The target was a glyoxalase family protein from Sphingomonadaceae, possibly one domain of it, and the binder was a helical miniprotein of 88 residues. Every structure and outcome below was computed from models and interface scores; nothing was measured at the bench.

Target sequence: MKDKLTRGVHHVGLTVPDLDQARAFFCGVLGFDEVGGVPDYPSIFLSDGAILLTLWRAADPLSARAFDRRANIGLHHLSLAVADDAALDTAWEKVRAHPEVVVDAPPGPIRAGSATRHFLVFIPGGIRLEFATPFS

Starting binder sequence: GLQEKFEEMKAYYKEYEAELSKKDQKKVKRLVKKYEKDPTPENQAKAMIAMANALAKHYLKGGISDETFNQIMGPAYDFFFLYGQVLQ

Predicted structure:
């Protein structure tokens, strides 16, 4: 078997328009902990115990190019794992209740016939986020 | 662990300390002292943030090369990942 040069994702950096808005979503809704940051950048670093997300405010949020998975070279979406169907349903109810979240796809099979379930939203600030149960 | 990464950051911080703003030096000194008096992971993280912030500001002003700043941020990212695990 060919040796792999990498061992998964080390961390993910995201540029966001509003760090307080992002903090409220990731920490207040998803239960991430704020573990660090570079306050004068500004940036915050968040973790759910499994991953490190580094969030960096756009230099000029009012003129920044909005998230657009079809028009901008960059992120198409980020998928966060949840433990099982019950965890997916809990995440769904909490995430959909946020007034700035826009639902892209409600909970269902990730594809026809799959035991893996998911949902997709645009979070506050516009990034497309997926929640998914384990691979099957 | 956390302490190893904290010590690595302190070494980098000391290397550049004289070049940093007096305001940043004062904040770092206060938070490191607070951690030394009350050695919780939370106080350690606050001191780590203060050091990383001071060095990042100096980097953004051109006082630290890209290569060196990338080396400095290594222990910071390691620390913050480990701290996130501690909070579970």
């Amino acid at each position: 078997m060919k040796d792999k040069l990498t061992r998964g994702v080390h961390h993910v950096g995201l540029t966001v328009p509003d760090l307080d808005q992002a903090r409220a979503f990731f920490c207040g809704v998803l239960g991430f902990d704020e573990v660090g940051g570079v306050p004068d950048y500004p940036s915050i670093f968040l973790s759910d115990g499994a991953i490190l997300l580094t969030l960096w405010r756009a230099a000029d949020p009012l003129s920044a190019r909005a998230f657009d998975r079809r028009a901008n070279i960059g992120l198409h979406h980020l998928s966060l794992a949840v433990a099982d169907d019950a965890a997916l349903d809990t995440a769904w109810e909490k995430v959909r209740a946020h007034p700035e979240v826009v639902v892209d796809a409600p909970p269902g099979p990730i594809r026809a016939g799959s035991a893996t379930r998911h949902f997709l939203v645009f979070i506050p600030g516009g990034i497309r986020l997926e929640f998914a149960t384990p691979f099957s | 662990g956390l302490q190893e990464k904290f010590e690595e950051m302190k070494a980098y911080y000391k290397e550049y300390e004289a070049e940093l703003s007096k305001k940043d030096q004062k904040k770092v000194k206060r938070l490191v002292k607070k951690y030394e008096k009350d050695p919780t992971p939370e106080n350690q993280a606050k001191a780590m943030i203060a050091m990383a912030n001071a060095l990042a500001k100096h980097y953004l002003k051109g006082g630290i090369s890209d290569e060196t700043f990338n080396q400095i941020m290594g222990p910071a990212y390691d620390f913050f990942f480990l701290y996130g695990q501690v909070l579970q």

The starting design laid two helices across one face of the target. On helix 3, Ile49 sat against the target's Gly36 and Pro39, Ala56 lay near Val38, and Asn53 and Lys57 both met Asp40, the first through hydrogen bonds and the second through a salt bridge. On helix 4, Met73, Tyr77 and Phe80 gathered around the target's Phe45. Tyr83 rested on Val35, Leu87 on Asp33 and Phe81 on Ile51. The last residue, Gln88, reached Asp33 and Gly49. One awkward feature was the binder's Asp24, which placed a negative charge near the target's Asp40. Each mutant below was built on the working design of the moment and compared with it.

## Mutant 1: glutamate in place of Leu60

Leu60 sat on helix 3 and had no steady contact with the target. Introducing glutamate in place of Leu60 was predicted to increase the binder's affinity for the target, and the edit was carried into the working design. Glu60 made no steady contact either, so the interface does not explain the gain. Any benefit was presumably indirect.

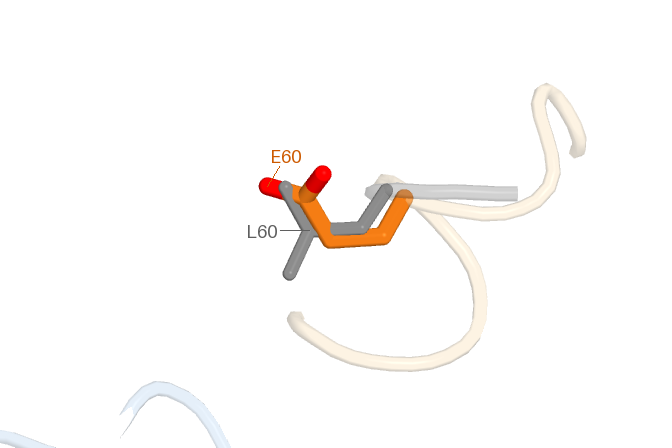
Glutamate (orange) in place of Leu60 (gray), with no target residue (blue) close enough to be drawn. In every panel, a dashed line is a polar contact in that particular model; the text follows the consensus of the predictions, so the two can differ.

## Mutant 2: arginine in place of Asn53

Asn53, on helix 3, lay against the target's Pro39 and Asp40 and hydrogen-bonded to both the backbone and the side chain of Asp40. The predicted affinity of the variant with arginine in place of Asn53, set against the working design, came out far behind, and the edit was dropped. The model gave no reliable placement for this variant, so its contacts could not be read. Arginine's bulk may simply not have fitted where asparagine did.

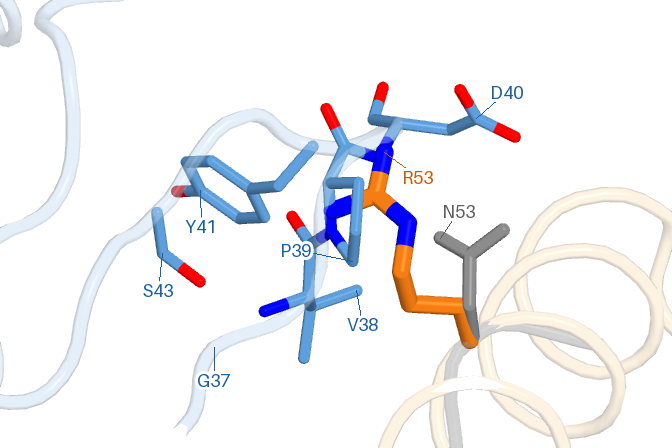
Arginine in place of Asn53, laid onto the earlier design's pose, near target residues Gly37, Val38, Pro39, Asp40, Tyr41 and Ser43.

## Mutant 3: lysine in place of Gly63

Gly63 belonged to a loop and had no steady contact with the target. Given lysine in place of Gly63, the variant was expected to roughly equal the working design in binding the target, and the edit was not kept. Lys63 found no steady partner on the target, which fits the flat result.

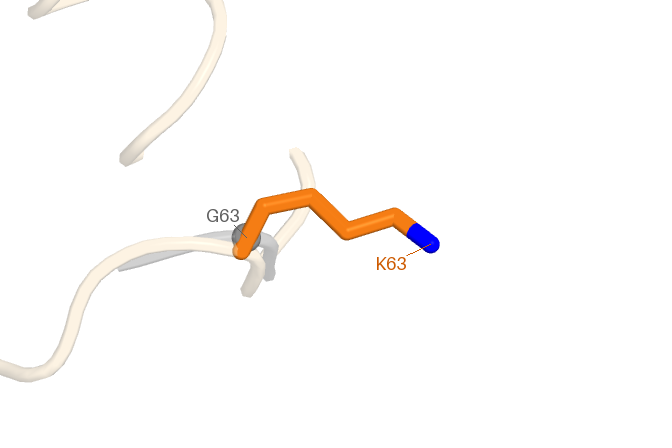
Lysine in place of Gly63, with no target residue close enough to be drawn.

## Mutant 4: leucine in place of Phe80

Phe80, on helix 4, covered the target's Val35, Gly36 and Phe45. Leucine in place of Phe80 probably impaired binding severely, according to the prediction, and the working design stayed as it was. No dependable pose emerged, so the new contacts are unknown. Leucine is greasy too, but it is smaller and lacks the flat aromatic ring, and that loss may have mattered here.

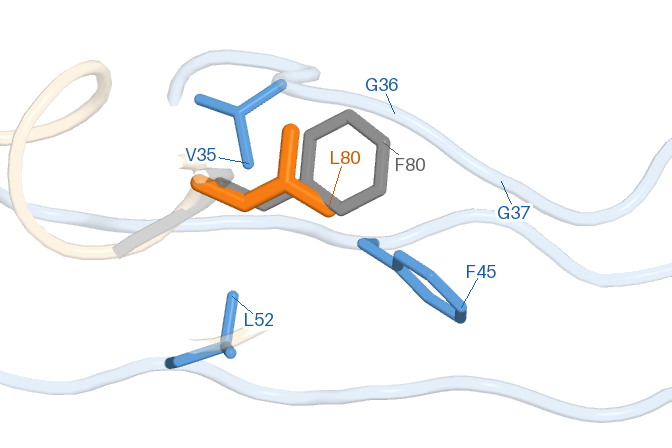
Leucine in place of Phe80, with target residues Val35, Gly36, Gly37, Phe45 and Leu52.

## Mutant 5: tyrosine in place of Ala56

Ala56, on helix 3, only grazed the target's Val38. The binder carrying tyrosine in place of Ala56 was predicted to outperform the working design in binding the target, so the edit was carried forward. Tyr56 lay firmly against Val38 and also reached the target's Tyr41. The likely reason is size: a large aromatic side chain covered surface that alanine was too short to reach.

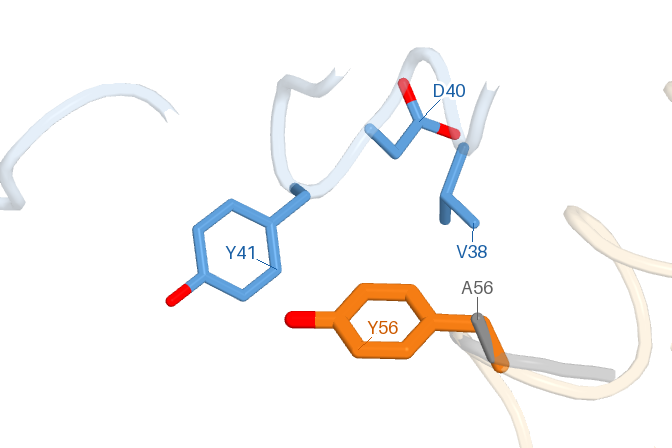
Tyrosine in place of Ala56, near target residues Val38, Asp40 and Tyr41.

## Mutant 6: leucine in place of Ala52

Ala52, one helical turn before position 56, had no steady contact with the target. Log entry for leucine in place of Ala52: binder likely tighter than the working design. The edit was kept. Leu52 settled against the target's Val38, and the binder's Tyr77 picked up a contact with the target's Thr54. The gain probably came from the added greasy surface meeting a greasy valine.

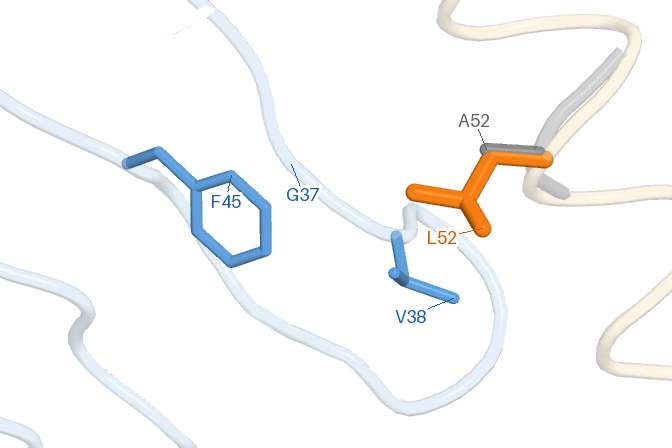
Leucine in place of Ala52, near target residues Gly37, Val38 and Phe45.

## Mutant 7: phenylalanine in place of Asn53

Asn53 still held Pro39 and Asp40 of the target, with its hydrogen bonds to Asp40 intact. Introducing phenylalanine in place of Asn53 was predicted to decrease affinity for the target by a wide margin, and the edit was dropped. Phe53 kept touching Pro39 and Asp40 but made no hydrogen bond. Nearby, the binder's Lys57 lost its salt bridge with Asp40, and Tyr56 shifted from the target's Tyr41 to Pro42. Phenylalanine cannot replace asparagine's polar contacts, which probably explains much of the loss.

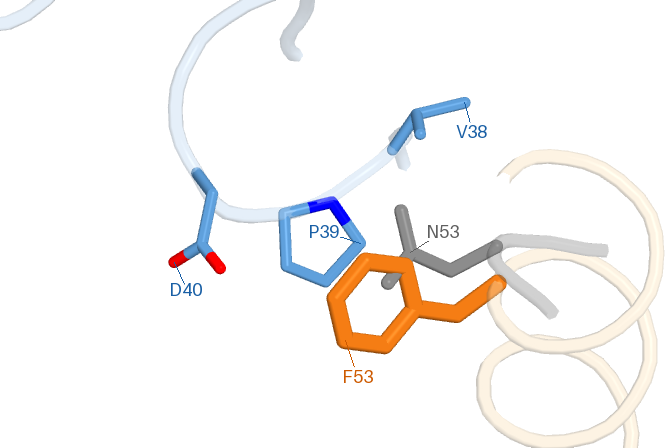
Phenylalanine in place of Asn53, near target residues Val38, Pro39 and Asp40.

## Mutant 8: phenylalanine in place of Tyr83

Tyr83, on helix 4, rested on the target's Val35. The predicted affinity of the variant with phenylalanine in place of Tyr83, set against the working design, came out about even, and the edit was not adopted. Phe83 kept the contact with Val35, while the binder's Phe81 gained one with Ile51. The two side chains differ only by a hydroxyl group, which seems to have contributed little here.

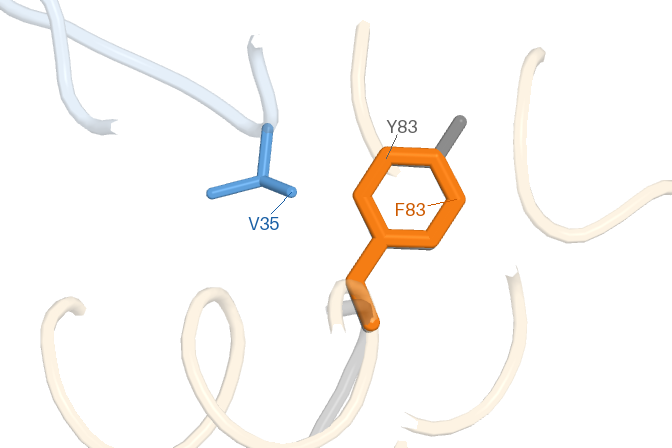
Phenylalanine in place of Tyr83, beside target residue Val35.

## Mutant 9: phenylalanine in place of Leu87

Leu87, near the end of helix 4, lay against the target's Asp33. Given phenylalanine in place of Leu87, the variant was expected to fall short of the working design in binding the target, and leucine stayed. Phe87 kept Asp33 and added Val35, so the contacts do not explain the loss. The larger ring may have cost something that a contact list misses.

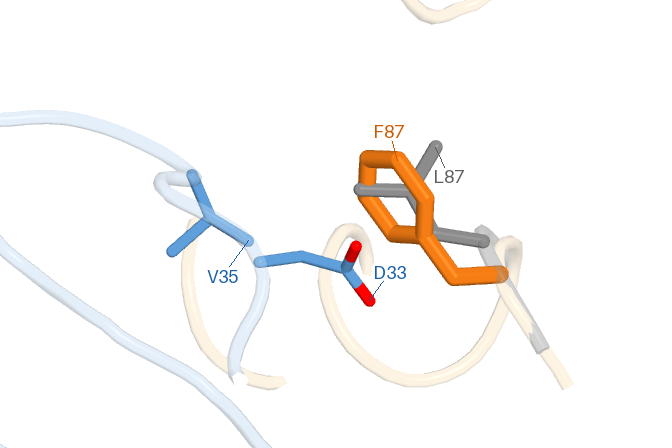
Phenylalanine in place of Leu87, near target residues Asp33 and Val35.

## Mutant 10: threonine in place of Phe80

Phe80 still covered the target's Val35, Gly36 and Phe45. Threonine in place of Phe80 probably impaired binding, by the prediction, and phenylalanine was retained. Thr80 held on to Val35 and Phe45 but lost Gly36, while the binder's Tyr56 gained Asp40. Threonine is small and partly polar, so it probably covered this greasy patch less well than the aromatic ring.

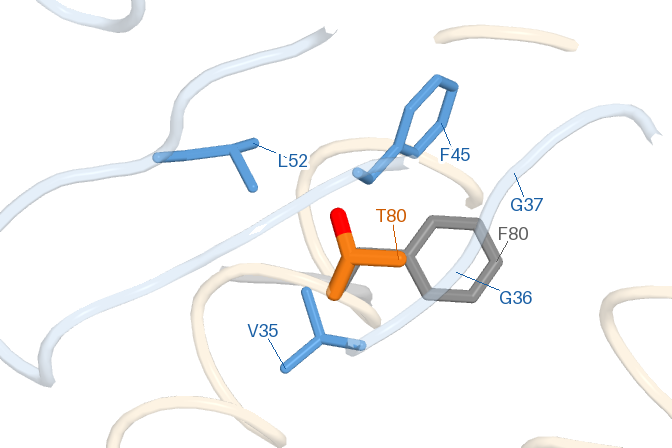
Threonine in place of Phe80, with target residues Val35, Gly36, Gly37, Phe45 and Leu52.

## Mutant 11: aspartate in place of Tyr77

Tyr77, on helix 4, touched four target residues: His11, Phe45, Leu52 and Thr54. The binder carrying aspartate in place of Tyr77 was predicted to underperform the working design in binding the target, and the edit was dropped. Asp77 only skimmed His11 and Leu52 and lost the other two. A short, charged side chain is a poor substitute for a broad aromatic one beside phenylalanine and leucine, which likely accounts for the result.

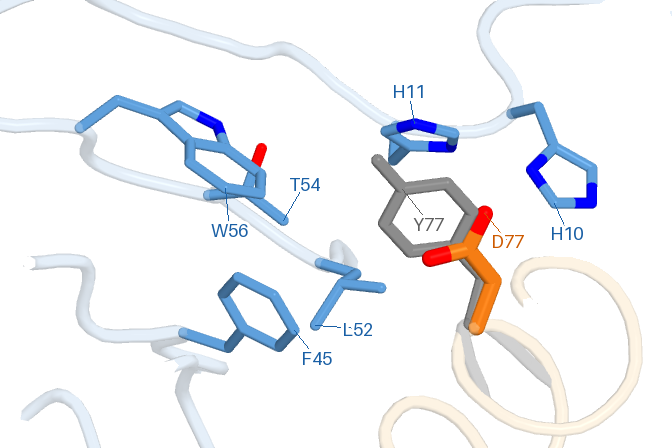
Aspartate in place of Tyr77, with target residues His10, His11, Phe45, Leu52, Thr54 and Trp56.

## Mutant 12: tryptophan in place of Tyr83

Tyr83 was still resting on the target's Val35. Log entry for tryptophan in place of Tyr83: binder likely looser than the working design. Tyrosine stayed. Trp83 touched Val35 just as before, so the contacts offer no explanation. Since phenylalanine had been tolerated here, the extra bulk of tryptophan is one possible cause.

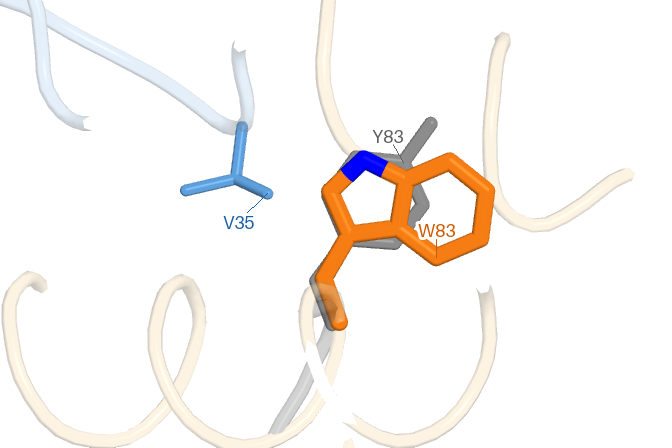
Tryptophan in place of Tyr83, beside target residue Val35.

## Mutant 13: serine in place of Leu52

Leu52, one of the edits already carried forward, lay against the target's Val38. Introducing serine in place of Leu52 was predicted to decrease affinity for the target, and leucine was kept. Ser52 had no steady contact with the target. Serine is small and polar, so it probably could not supply the greasy cover that leucine gave.

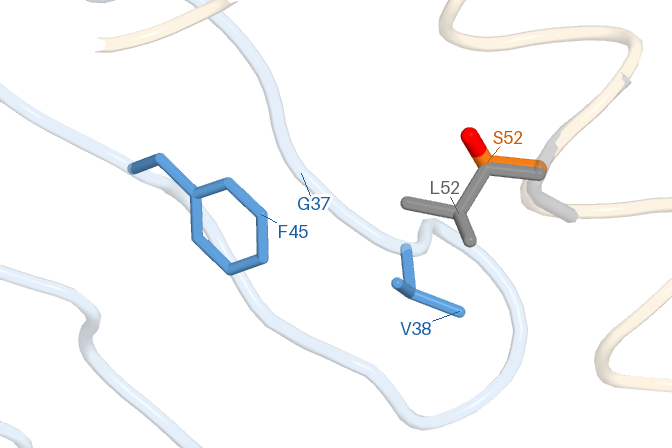
Serine in place of Leu52, near target residues Gly37, Val38 and Phe45.

## Mutant 14: arginine in place of Lys57

Lys57, on helix 3, lay against the target's Asp40 and formed a salt bridge with it. The predicted affinity of the variant with arginine in place of Lys57, set against the working design, came out about even, and lysine stayed. Arg57 kept both the contact and the salt bridge, and the binder's Tyr56 gained a touch on Asp40. Both side chains carry a positive charge, which is probably what counted.

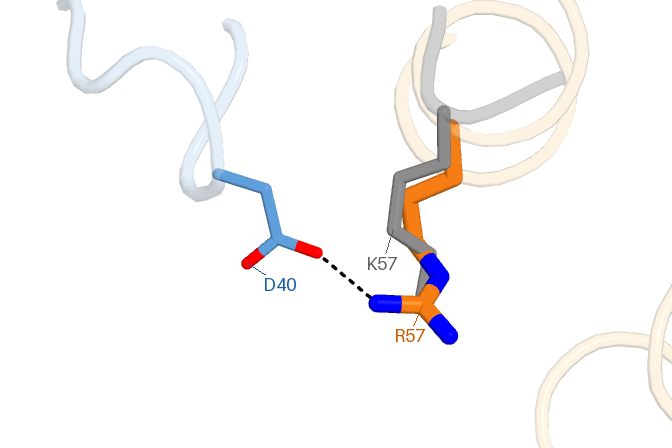
Arginine in place of Lys57, beside target residue Asp40.

## Mutant 15: tryptophan in place of Gln88

Gln88, the binder's last residue, now touched only the target's Gly49. Given tryptophan in place of Gln88, the variant was expected to fall short of the working design in binding the target, and glutamine stayed. Yet Trp88 touched both Asp48 and Gly49 and hydrogen-bonded to the backbone of Asp48. The contacts grew while the prediction worsened, and nothing in them says why.

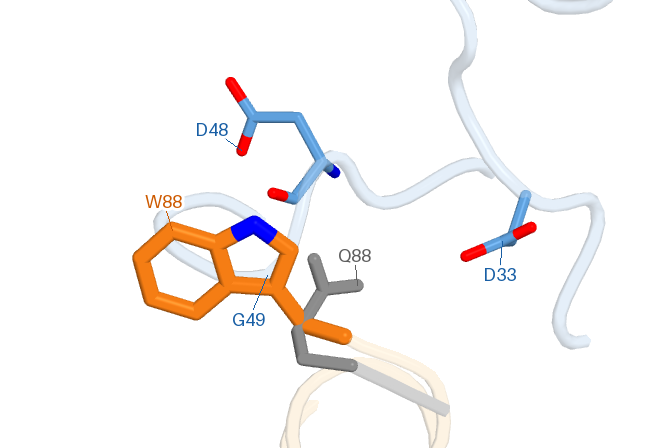
Tryptophan in place of Gln88, near target residues Asp33, Asp48 and Gly49.

## Mutant 16: glutamine in place of Asp78

Asp78, on helix 4, made only a marginal contact with the target's His10. Glutamine in place of Asp78 probably made little difference to binding, by the prediction, and the edit was not adopted. Gln78 had no steady contact, though the binder's Phe81 gained one with Leu52 of the target. So slight a contact probably had little to lose.

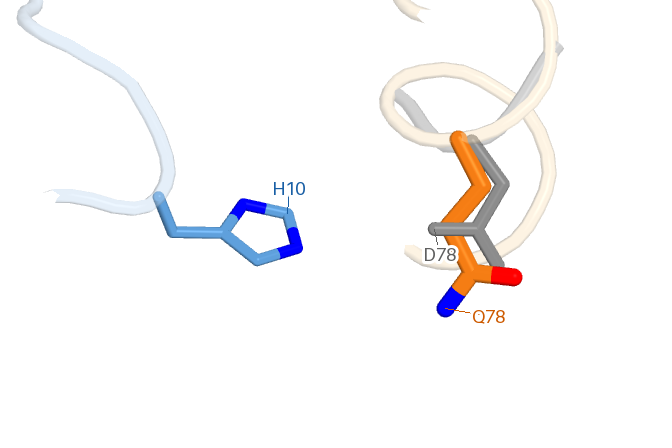
Glutamine in place of Asp78, near target residue His10.

## Mutant 17: glutamate in place of Asn53

Asn53 remained hydrogen-bonded to the target's Asp40, through both backbone and side chain, and in contact with Pro39. The binder carrying glutamate in place of Asn53 was predicted to underperform the working design by a wide margin, and the edit was dropped. Glu53 still touched Pro39 and Asp40, but the hydrogen bonds were gone and its negative charge sat close to that of Asp40. Losing those bonds, with repulsion added, likely hurt.

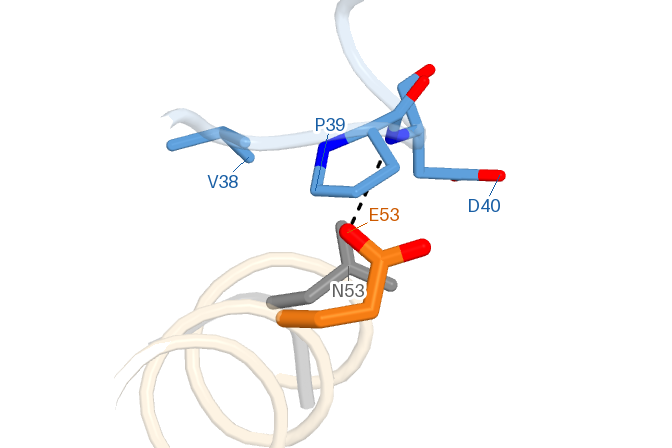
Glutamate in place of Asn53, near target residues Val38, Pro39 and Asp40.

## Mutant 18: aspartate in place of Asn53

The same Asn53, with the same contacts to Pro39 and Asp40, was edited once more. Log entry for aspartate in place of Asn53: binder likely on par with the working design. Asparagine stayed. Asp53 lost the hydrogen bond to Asp40's side chain and brought a like charge near it, but kept the one to Asp40's backbone. That surviving bond may be why aspartate was tolerated when glutamate was not.

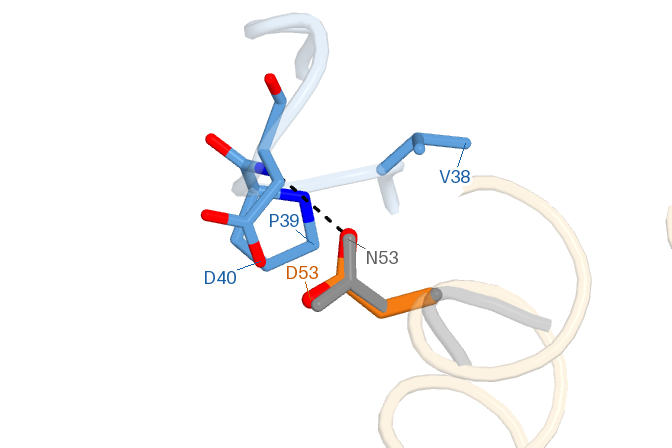
Aspartate in place of Asn53, near target residues Val38, Pro39 and Asp40.

## Mutant 19: tyrosine in place of Phe81

Phe81, on helix 4, made only light contact with the target's Ala50, Ile51 and Leu52. Introducing tyrosine in place of Phe81 was predicted to leave affinity for the target about unchanged, and phenylalanine stayed. Tyr81 still brushed Ala50 and Leu52 but no longer Ile51. With contacts this light on both sides, an added hydroxyl probably had little to change.

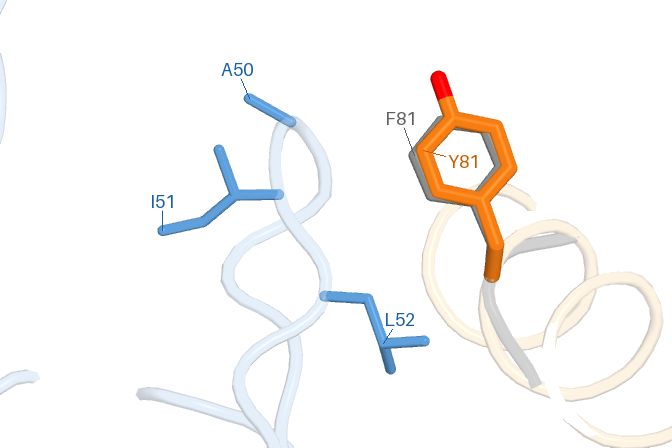
Tyrosine in place of Phe81, near target residues Ala50, Ile51 and Leu52.

## The final design

The best design was the working design as it stood after mutant 6, carrying Glu60, Tyr56 and Leu52. It was predicted to bind far better than the starting design.

Final binder sequence: GLQEKFEEMKAYYKEYEAELSKKDQKKVKRLVKKYEKDPTPENQAKAMIAMLNALYKHYEKGGISDETFNQIMGPAYDFFFLYGQVLQ

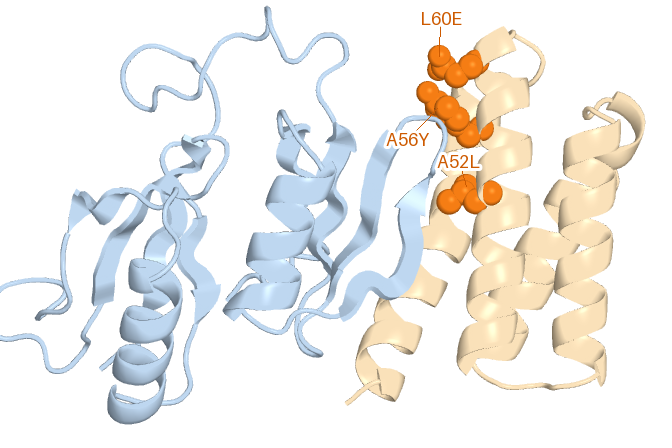
The whole final complex, target in pale blue and binder in pale orange, with the side chains that differ from the start as orange spheres.

## What this target wants from a binder

The predictions favor greasy cover over the target's Val38. Leucine at position 52 and tyrosine at 56 supplied it from helix 3, and serine at 52 gave ground.

Beside it, the target's Asp40 calls for precise polar partners. Position 53 favors asparagine, with aspartate about equal; both kept a hydrogen bond to Asp40's backbone. Arginine, phenylalanine and glutamate there were all predicted to be far worse. Position 57 favors a positive charge, from lysine or arginine alike.

Around the target's Phe45, aromatic side chains are favored: phenylalanine at position 80, where leucine and threonine both lost, and tyrosine at 77, where aspartate lost. Position 83, over Val35, accepts tyrosine or phenylalanine but not, by prediction, tryptophan.

More contact is not always better. Larger aromatics at positions 87 and 88 gained contacts and still came out behind, so leucine and glutamine are the safer choices there. Changes at positions 63, 78 and 81, where contact was light or absent, made little predicted difference. Glutamate at 60 helped without touching the target, for reasons that remain open.